# Side-chain replacements in a minibinder against a putative endonuclease

The target is a putative endonuclease from Flavobacteriales.

Target sequence: MKNYYVYIIKCSDKSYYVGITNNIERRIFEHQEGIDPYSYTFKRRPIELMFKKEFINVDQAIQFEKQLKGWSRKKKEAIINNQWDKLSELSKNNQDSSTGSE

Starting binder sequence: MSEREITESQKERVKELIKKIKEKYPEYKKQFDAVEEIVKDIKDYAEVFIFVREQLNDYIGENDDELEEELYDIFLNQ

Computed backbone of the complex, before any changes:
Amino acid sequence: MKNYYVYIIKCSDKSYYVGITNNIERRIFEHQEGIDPYSYTFKRRPIELMFKKEFINVDQAIQFEKQLKGWSRKKKEAIINNQWDKLSELSKNNQDSSTGSE
Amino acid sequence: MSEREITESQKERVKELIKKIKEKYPEYKKQFDAVEEIVKDIKDYAEVFIFVREQLNDYIGENDDELEEELYDIFLNQ
Repeated sequence: MKNYYVYIIKCSDKSYYVGITNNIERRIFEHQEGIDPYSYTFKRRPIELMFKKEFINVDQAIQFEKQLKGWSRKKKEAIINNQWDKLSELSKNNQDSSTGSE
Repeated sequence: MSEREITESQKERVKELIKKIKEKYPEYKKQFDAVEEIVKDIKDYAEVFIFVREQLNDYIGENDDELEEELYDIFLNQ
């Protein structure tokens, strides 16, 4: 049986990278070791795994990764801190603004 | 449980998406030529999505919402 993971890593520039994989250990290793010098995370190492969620159904994983990728920084931080109840409040503001920018 | 194979229609749409990526981002043509060749040999639905999504994430990132939405459409809107 195959499992799928949707995850967030925090890069050295404090940006968040959202990904989906069928092998979380391989994928985190690739990010940390800099296997591909052309990849987004290569120049932004070290990276830190901040969140992962396991799925059995790949379509659910794809839908969640799509949603998560589109979330504001504040929403991503909410699930990193296991504060799922804050998501509805953050969505009511109509803006997923970061500090100092719109 | 049974693993789902990608349909011929979905794989053709993935191939056309890769062609669009190469036309729009010729600086990554070599990388996406390799992606195209590898996708030819993958039958598993999830493996095709994940492989292409990882490559799109790695090279283009969040810089092209249109390409990302097209990839999601291929897999989620059947």

All structures and effects on binding described here are computed, not measured.

## 1. p.Leu76Ile

Leu76, in the binder's fourth helix, packs against target Ile62 and Gln63. The p.Leu76Ile variant is predicted to bind neither better nor worse than the parent sequence, the best design so far, which is kept. Isoleucine reaches the same partners, suggesting that this patch accepts either branching pattern.

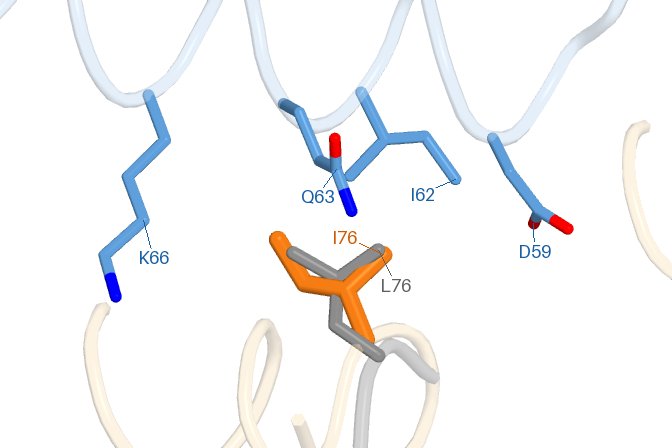
p.Leu76Ile beside target Ile62 and Gln63, with the old side chain in gray, the new one in orange and target residues in blue. Here and below, any dashes link polar atoms that lie close in one sampled model; only those that persist from model to model count as bonds in the text.

## 2. p.Glu54Gln and p.Glu68Leu

Glu54, in the binder's third helix, hydrogen-bonds to target Thr21, pairs with Arg26 and rests against Arg27, close to the like-charged Glu30. Binder Glu68, in the fourth helix, forms a salt bridge with target Lys69.

Together the replacements produce no net change in predicted binding, and neither is retained. Gln54 keeps the contacts with target Thr21 and Arg27 and adds a hydrogen bond to the Ile20 backbone, while Leu68 simply packs against target Lys69. The new bond and relief from repulsion may offset the lost salt bridges.

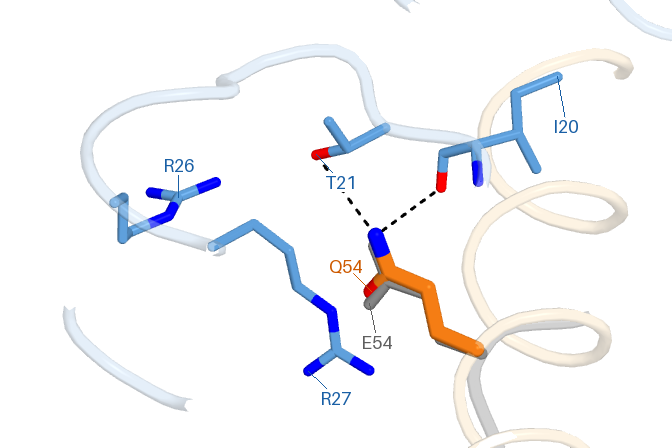
p.Glu54Gln with target Ile20, Thr21, Arg26 and Arg27.

## 3. p.Asp58Arg and p.Glu62Leu

Asp58, in the binder's third helix, pairs with target Arg27, lies near Asp36, packs against Ser39 and makes a backbone hydrogen bond with Tyr40. Binder Glu62, in a loop, grazes target Lys69 and Lys76.

The combination is predicted to disfavor binding and is dropped. Arg58 turns to target Asp36 and Tyr38, giving up the aspartate's contacts, and Leu62 only brushes target Lys69. Binder residues 50, 53 and 54 also lose contacts, so the charge reversal may unsettle the whole helix, although the replacements are not separated.

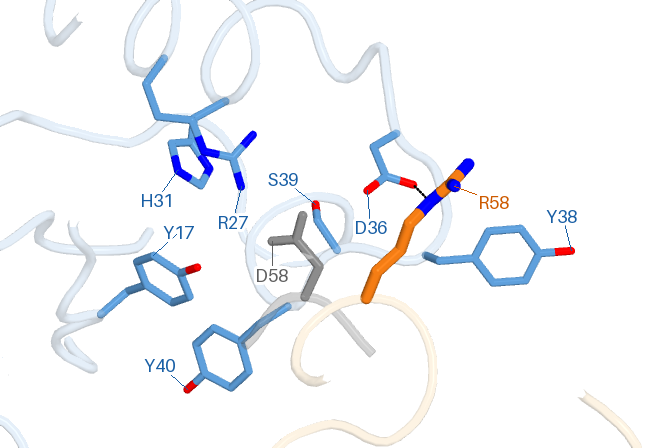
p.Asp58Arg with target Arg27, Asp36, Tyr38, Ser39 and Tyr40.

## 4. p.Ile50Leu and p.Glu62Asp

Ile50, in the binder's third helix, packs against target Tyr4, Thr21 and Asn22, while binder Glu62 lies at the margin by target Lys69 and Lys76. The variant is expected to bind about as well as the parent sequence, which stays in place. Leu50 adds target Ile20 to its neighbors, and Asp62 forms a salt bridge with target Lys69. Additional contacts need not improve the prediction.

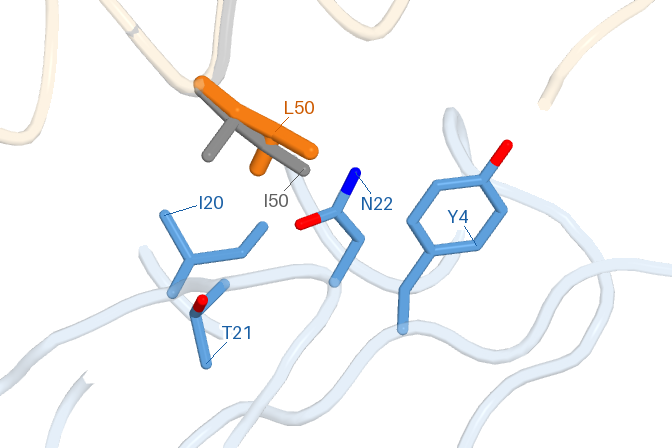
p.Ile50Leu with target Tyr4, Ile20, Thr21 and Asn22.

## 5. p.Ile50Lys and p.Glu54Tyr

Binder Ile50 and Glu54 lie one helical turn apart, the first against target Tyr4, Thr21 and Asn22, the second against Thr21, Arg26 and Arg27. With both replaced, the design is predicted to be a far looser binder and is discarded.

The complex cannot be modelled with confidence, so no new contacts can be assigned. Burying a charge in place of isoleucine could be costly, as could fitting an aromatic ring into a polar site.

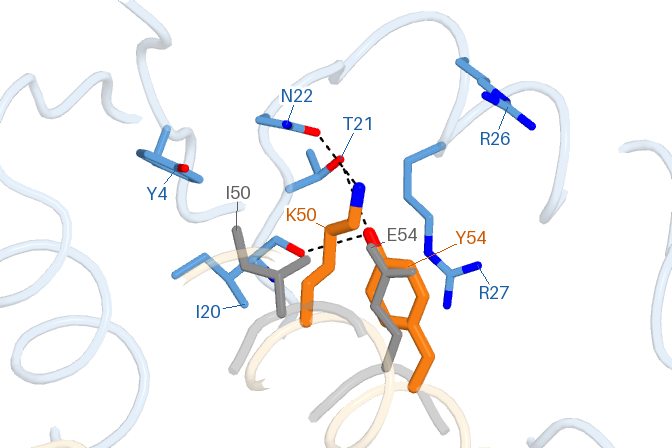
p.Glu54Tyr and p.Ile50Lys with target Tyr4, Thr21, Asn22, Arg26 and Arg27.

## 6. p.Glu62Leu and p.Tyr72Asn

Binder Glu62 makes only glancing contacts with target Lys69 and Lys76. Tyr72, in the binder's fourth helix, lies across target Ile62, Glu65 and Lys66 and hydrogen-bonds to Glu65.

In the prediction this variant looks like a worse binder than the parent sequence, and it is set aside. Leu62 finds no lasting partner, Asn72 reaches only target Ile62, and binder Asn57 loses its bond to the target Val18 backbone. Losing the ring's broad surface is a plausible cause, though p.Glu62Leu may contribute.

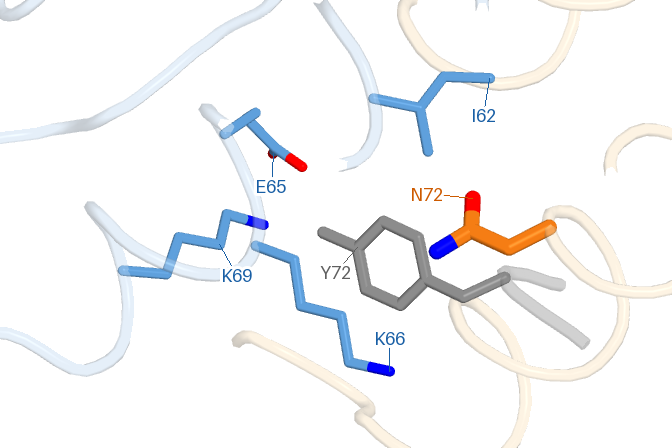
p.Tyr72Asn with target Ile62, Glu65, Lys66 and Lys69.

## 7. p.Phe49Leu and p.Asn57His

In the binder's third helix, Phe49 bridges target Ile20 and Ile62, while Asn57 packs against target Tyr17 and hydrogen-bonds to the Val18 backbone. Introduced into the parent sequence, the replacements produce a predicted loss in binding and are not kept.

Leu49 touches only target Ile62. His57 packs against and hydrogen-bonds to target Tyr17 but lacks the bond to Val18. Elsewhere, binder Ile50 gains target Val58 and binder Leu76 loses target Gln63. Reduced hydrophobic cover or the missing backbone bond could account for the decline.

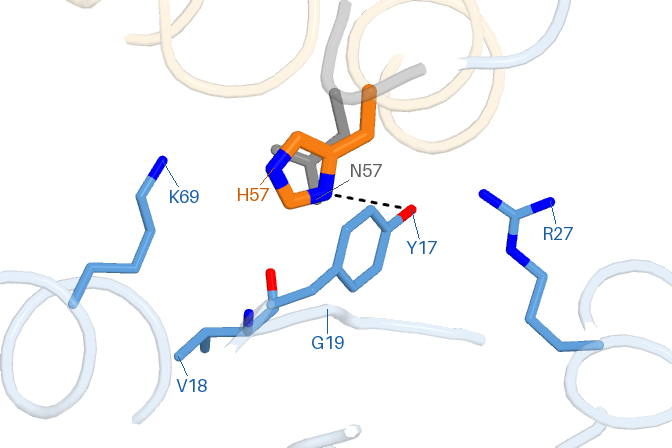
p.Asn57His with target Tyr17, Val18 and Gly19.

## 8. p.Gln55Lys

Gln55, in the binder's third helix, has no persistent contact with the target. Its replacement by lysine is predicted to favor binding, and this design becomes the parent sequence. Lys55 also lacks a steady partner here, so direct contacts do not explain the gain. Longer-range attraction to target Asp36 is one possibility.

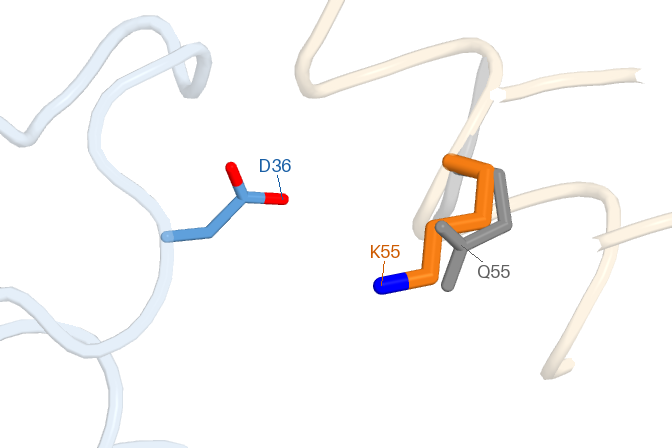
p.Gln55Lys with target Asp36.

## 9. p.Arg53Ala and p.Glu54Gln

Arg53, in the binder's third helix, packs against target Ile20 and pairs with Glu65, but also presses against the positive Lys69. Binder Glu54 hydrogen-bonds to target Thr21 and pairs with Arg26 and Arg27, near Glu30.

The variant is expected to bind more avidly than the parent sequence and takes its place. Ala53 just brushes target Ile20, while Gln54 bonds to that residue's backbone and rests against target Arg27. Binder Ile50 now reaches target Ile20 and binder Asn57 bonds to target Glu65, although binder Glu62 loses a salt bridge with target Lys69. Removing the arginine may relieve repulsion and let its neighbors settle, but neither replacement is tested alone.

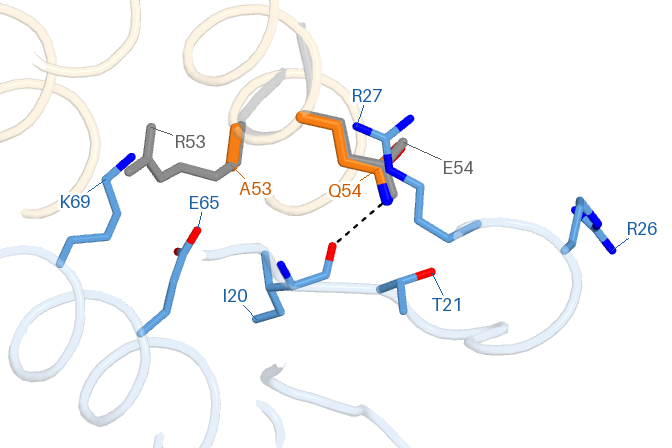
p.Glu54Gln and p.Arg53Ala with target Ile20, Thr21, Arg27, Glu65 and Lys69.

## 10. p.Arg4Ala and p.Ala46Thr

Arg4, in the binder's N-terminal loop, forms a salt bridge with target Asp59. Ala46, in its third helix, sits against target Tyr4 and Val58. The doubly replaced design is modelled as a much looser binder and goes no further.

Ala4 has no stable contact, whereas Thr46 keeps both neighbors. The missing salt bridge may be responsible, or the branched threonine may crowd a site suited to a methyl group.

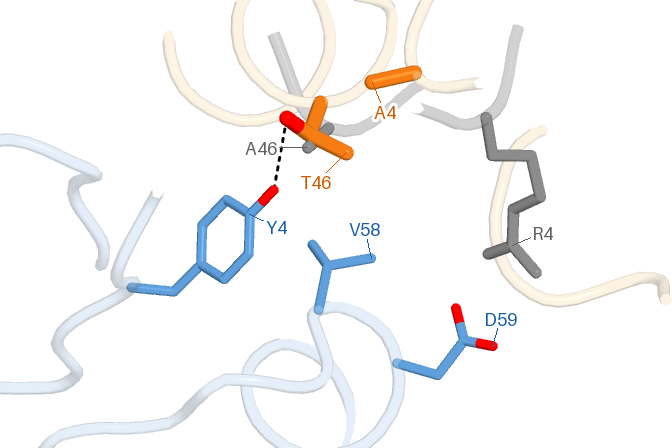
p.Ala46Thr and p.Arg4Ala with target Tyr4, Val58 and Asp59.

## 11. p.Asp41Gly and p.Asn63Ala

Neither Asp41, in the binder's second helix, nor Asn63, in one of its loops, steadily touches the target. The variant looks neither better nor worse in predicted binding, and the parent sequence stands. The new residues likewise stay clear of the interface, which probably explains the tolerance.

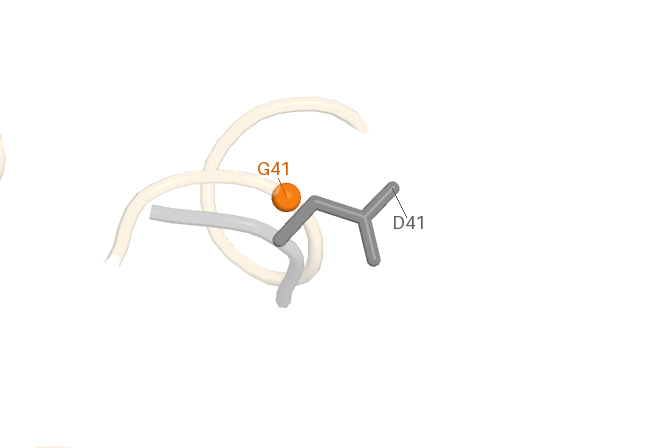
p.Asp41Gly, with no target residue near enough to be drawn.

## 12. p.Ser2Pro

Ser2, in the binder's N-terminal loop, has no regular partner on the target. Introducing proline produces no net change in computed binding and is not carried forward. Pro2 makes no lasting contact either, and its constrained backbone appears easy to accommodate at the chain's end.

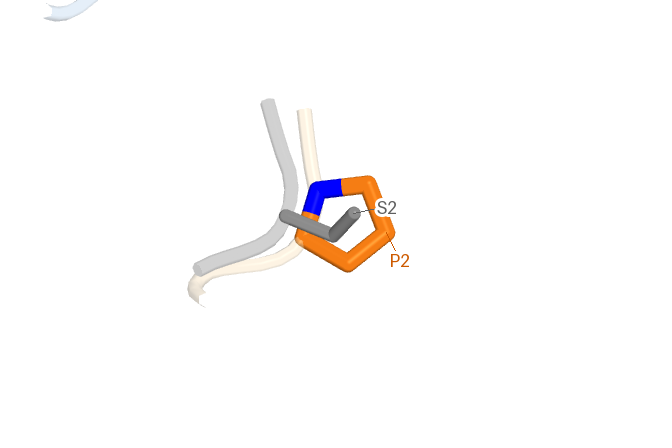
p.Ser2Pro, with no target residue within drawing range.

## 13. p.Ala53Glu and p.Glu68Ile

Binder Ala53 lightly touches target Ile20, and binder Glu68 pairs with target Lys69. The replacements together have a neutral influence on predicted binding, leaving the parent sequence unchanged.

Glu53 packs against target Ile20 and takes over the salt bridge with Lys69, which Ile68 merely grazes. It also approaches the negative target Glu65, and binder Asn57 trades its bond to that residue for one to target Tyr17. Between oppositely charged target residues, either charge at binder position 53 seems to bring repulsion along with attraction.

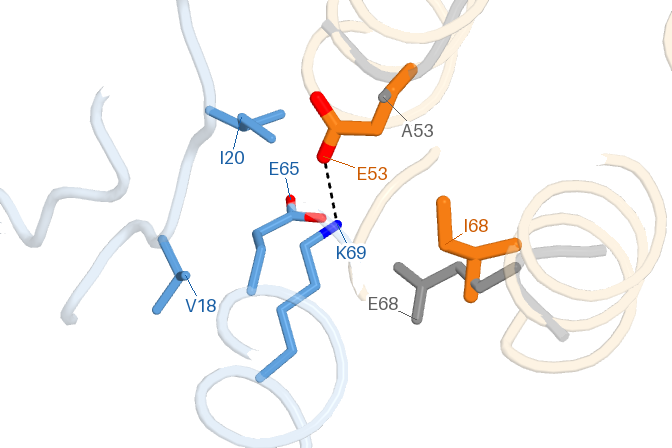
p.Ala53Glu and p.Glu68Ile with target Ile20, Glu65 and Lys69.

## 14. p.Tyr72Glu

Binder Tyr72 packs against target Ile62 and Lys66 and hydrogen-bonds to Glu65. The p.Tyr72Glu variant is predicted to bind less avidly than the parent sequence, which is retained.

Glu72 still touches target Lys66 but leaves Ile62 and puts a negative charge beside Glu65. Binder Tyr59 also loses contact with target Ser39. This single replacement supports the inference from design 6 that the site prefers a broad, uncharged ring.

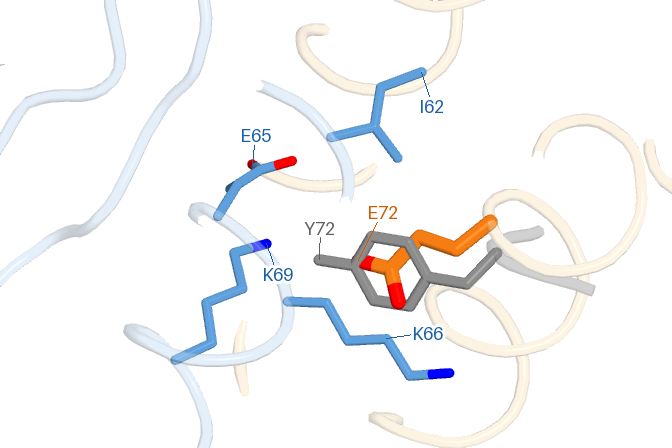
p.Tyr72Glu with target Ile62, Glu65 and Lys66.

## 15. p.Gln31Glu and p.Ile50Leu

Gln31, in the binder's second helix, skims target Tyr38, and binder Ile50 packs against target Tyr4, Ile20, Thr21 and Asn22. The resulting design is predicted to be a looser binder than the parent sequence and is not adopted.

Both new residues keep the same partners, and binder Met1 gains contact with target Ile56, so the contacts leave the loss unexplained. Leu50 is tolerated in design 4, but a different background and companion replacement prevent assigning the effect to Glu31.

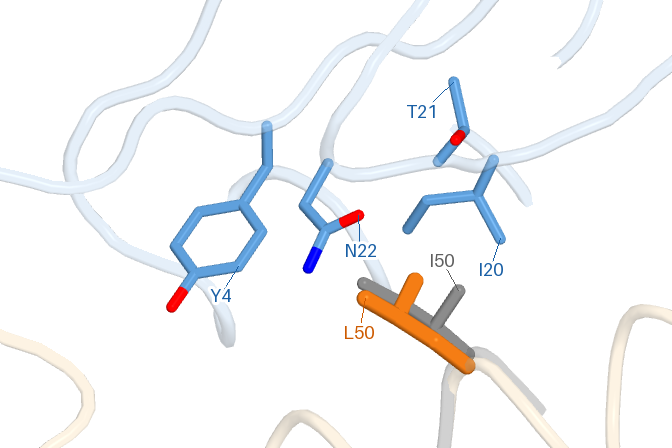
p.Ile50Leu with target Tyr4, Ile20, Thr21 and Asn22.

## 16. p.Arg4Tyr and p.Tyr59Gln

Binder Arg4 pairs with target Asp59. Tyr59, in the binder's third helix, lies against the target loop residues Asp36, Tyr38 and Ser39 and hydrogen-bonds to Asp36.

The variant looks like a far worse binder in the prediction and is dropped. The binder's new Tyr4 has no steady contact, and Gln59 keeps the hydrogen bond without the ring's packing. Both designs lacking Arg4 suffer large predicted losses, which points to its salt bridge, yet each carries another replacement at the interface.

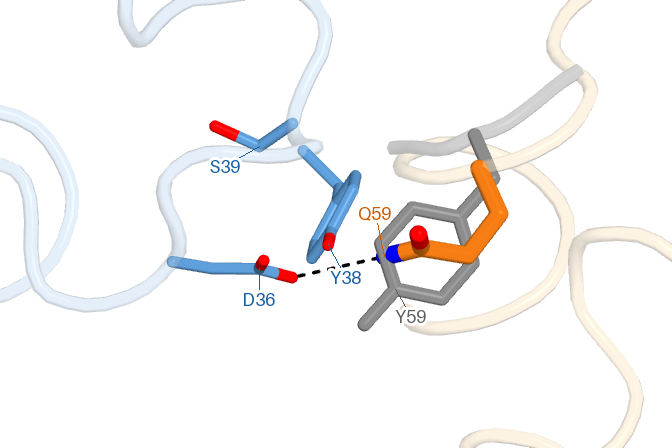
p.Tyr59Gln with target Asp36, Tyr38 and Ser39.

## 17. p.Ile42Met and p.Glu68Pro

Ile42, in a binder loop, makes no sustained contact with the target, while binder Glu68 forms a salt bridge with target Lys69. Introduced together, the replacements produce a predicted gain in binding, and the design becomes the parent sequence.

Neither Met42 nor Pro68 steadily touches the target, but binder Asn57 now packs against target Lys69. Leucine and isoleucine at position 68 also remove the salt bridge, in designs with no net gain, so its removal is an unlikely explanation by itself. Proline may adjust the fourth helix, or methionine may alter internal packing.

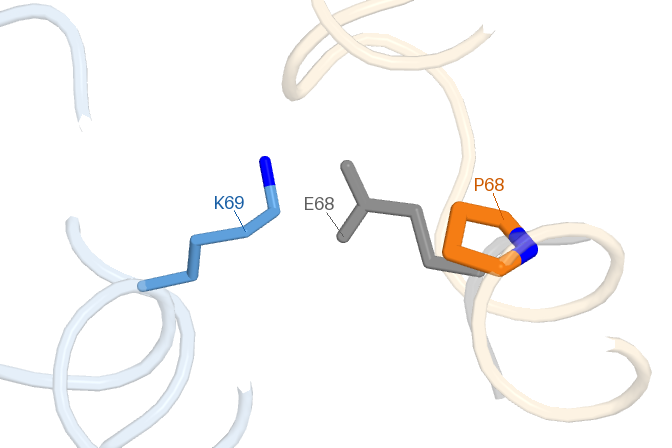
p.Glu68Pro with target Lys69.

## 18. p.Tyr28Gly and p.Asn57Tyr

Tyr28, in a binder loop, grazes target Tyr38. Binder Asn57 packs against target Tyr17 and Lys69 and hydrogen-bonds to Glu65, Lys69 and the Val18 backbone. The replacements are predicted to disfavor binding strongly and are not retained.

Gly28 has no steady contact, and Tyr57 keeps only the packing against target Lys69. Binder Tyr59 also loses its hold on target Asp36 and Tyr38. As with histidine in design 7, a ring seems unable to reproduce the bonding of the compact amide, though glycine may also loosen the binder's fold.

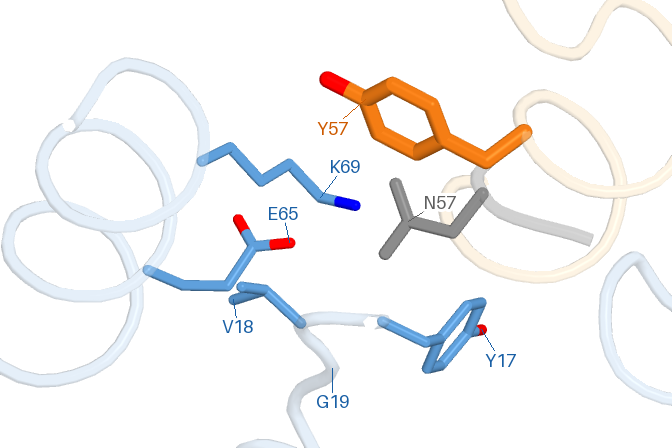
p.Asn57Tyr with target Tyr17, Val18, Glu65 and Lys69.

## The final design and the target's preferences

Design 17 is the best overall, combining p.Ile42Met, p.Arg53Ala, p.Glu54Gln, p.Gln55Lys and p.Glu68Pro. It is predicted to bind far better than the starting binder, through a confidently modelled interface in which Lys55 now pairs with target Asp36.

Final binder sequence: MSEREITESQKERVKELIKKIKEKYPEYKKQFDAVEEIVKDMKDYAEVFIFVAQKLNDYIGENDDELPEELYDIFLNQ

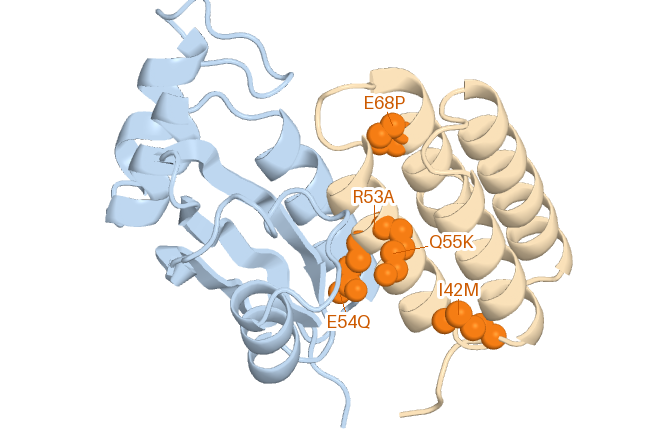
The final complex, with the target in pale blue, the binder in pale orange and side chains that differ from the start as orange spheres.

The predictions favor a hydrophobic face on the binder's third helix, with small Ala46, aromatic Phe49 and aliphatic Ile50 covering target Tyr4, Ile20, Val58 and Ile62. Further along, they favor amides at binder positions 54 and 57, which bond to the backbone of the target's strand at Ile20 and Val18. Binder Tyr59 suits the target loop around Tyr38, and binder Tyr72 suits the target helix at Ile62, Glu65 and Lys66, with leucine or isoleucine at binder position 76.

The favored charges include binder Arg4 opposite target Asp59, binder Lys55 near target Asp36 and binder Asp58 opposite target Arg27. Binder position 53 does well with alanine, is tolerant of glutamate and appears less suited to arginine, while the salt bridge from position 68 is dispensable.

The changes to avoid in the binder are a charge at position 50, a ring at 54 or 57, charge reversal at 58, added bulk at 46, and loss of Arg4 or the rings at 49, 59 and 72. Of these, only position 72 is tested alone, so the other cautions are inferences from paired replacements.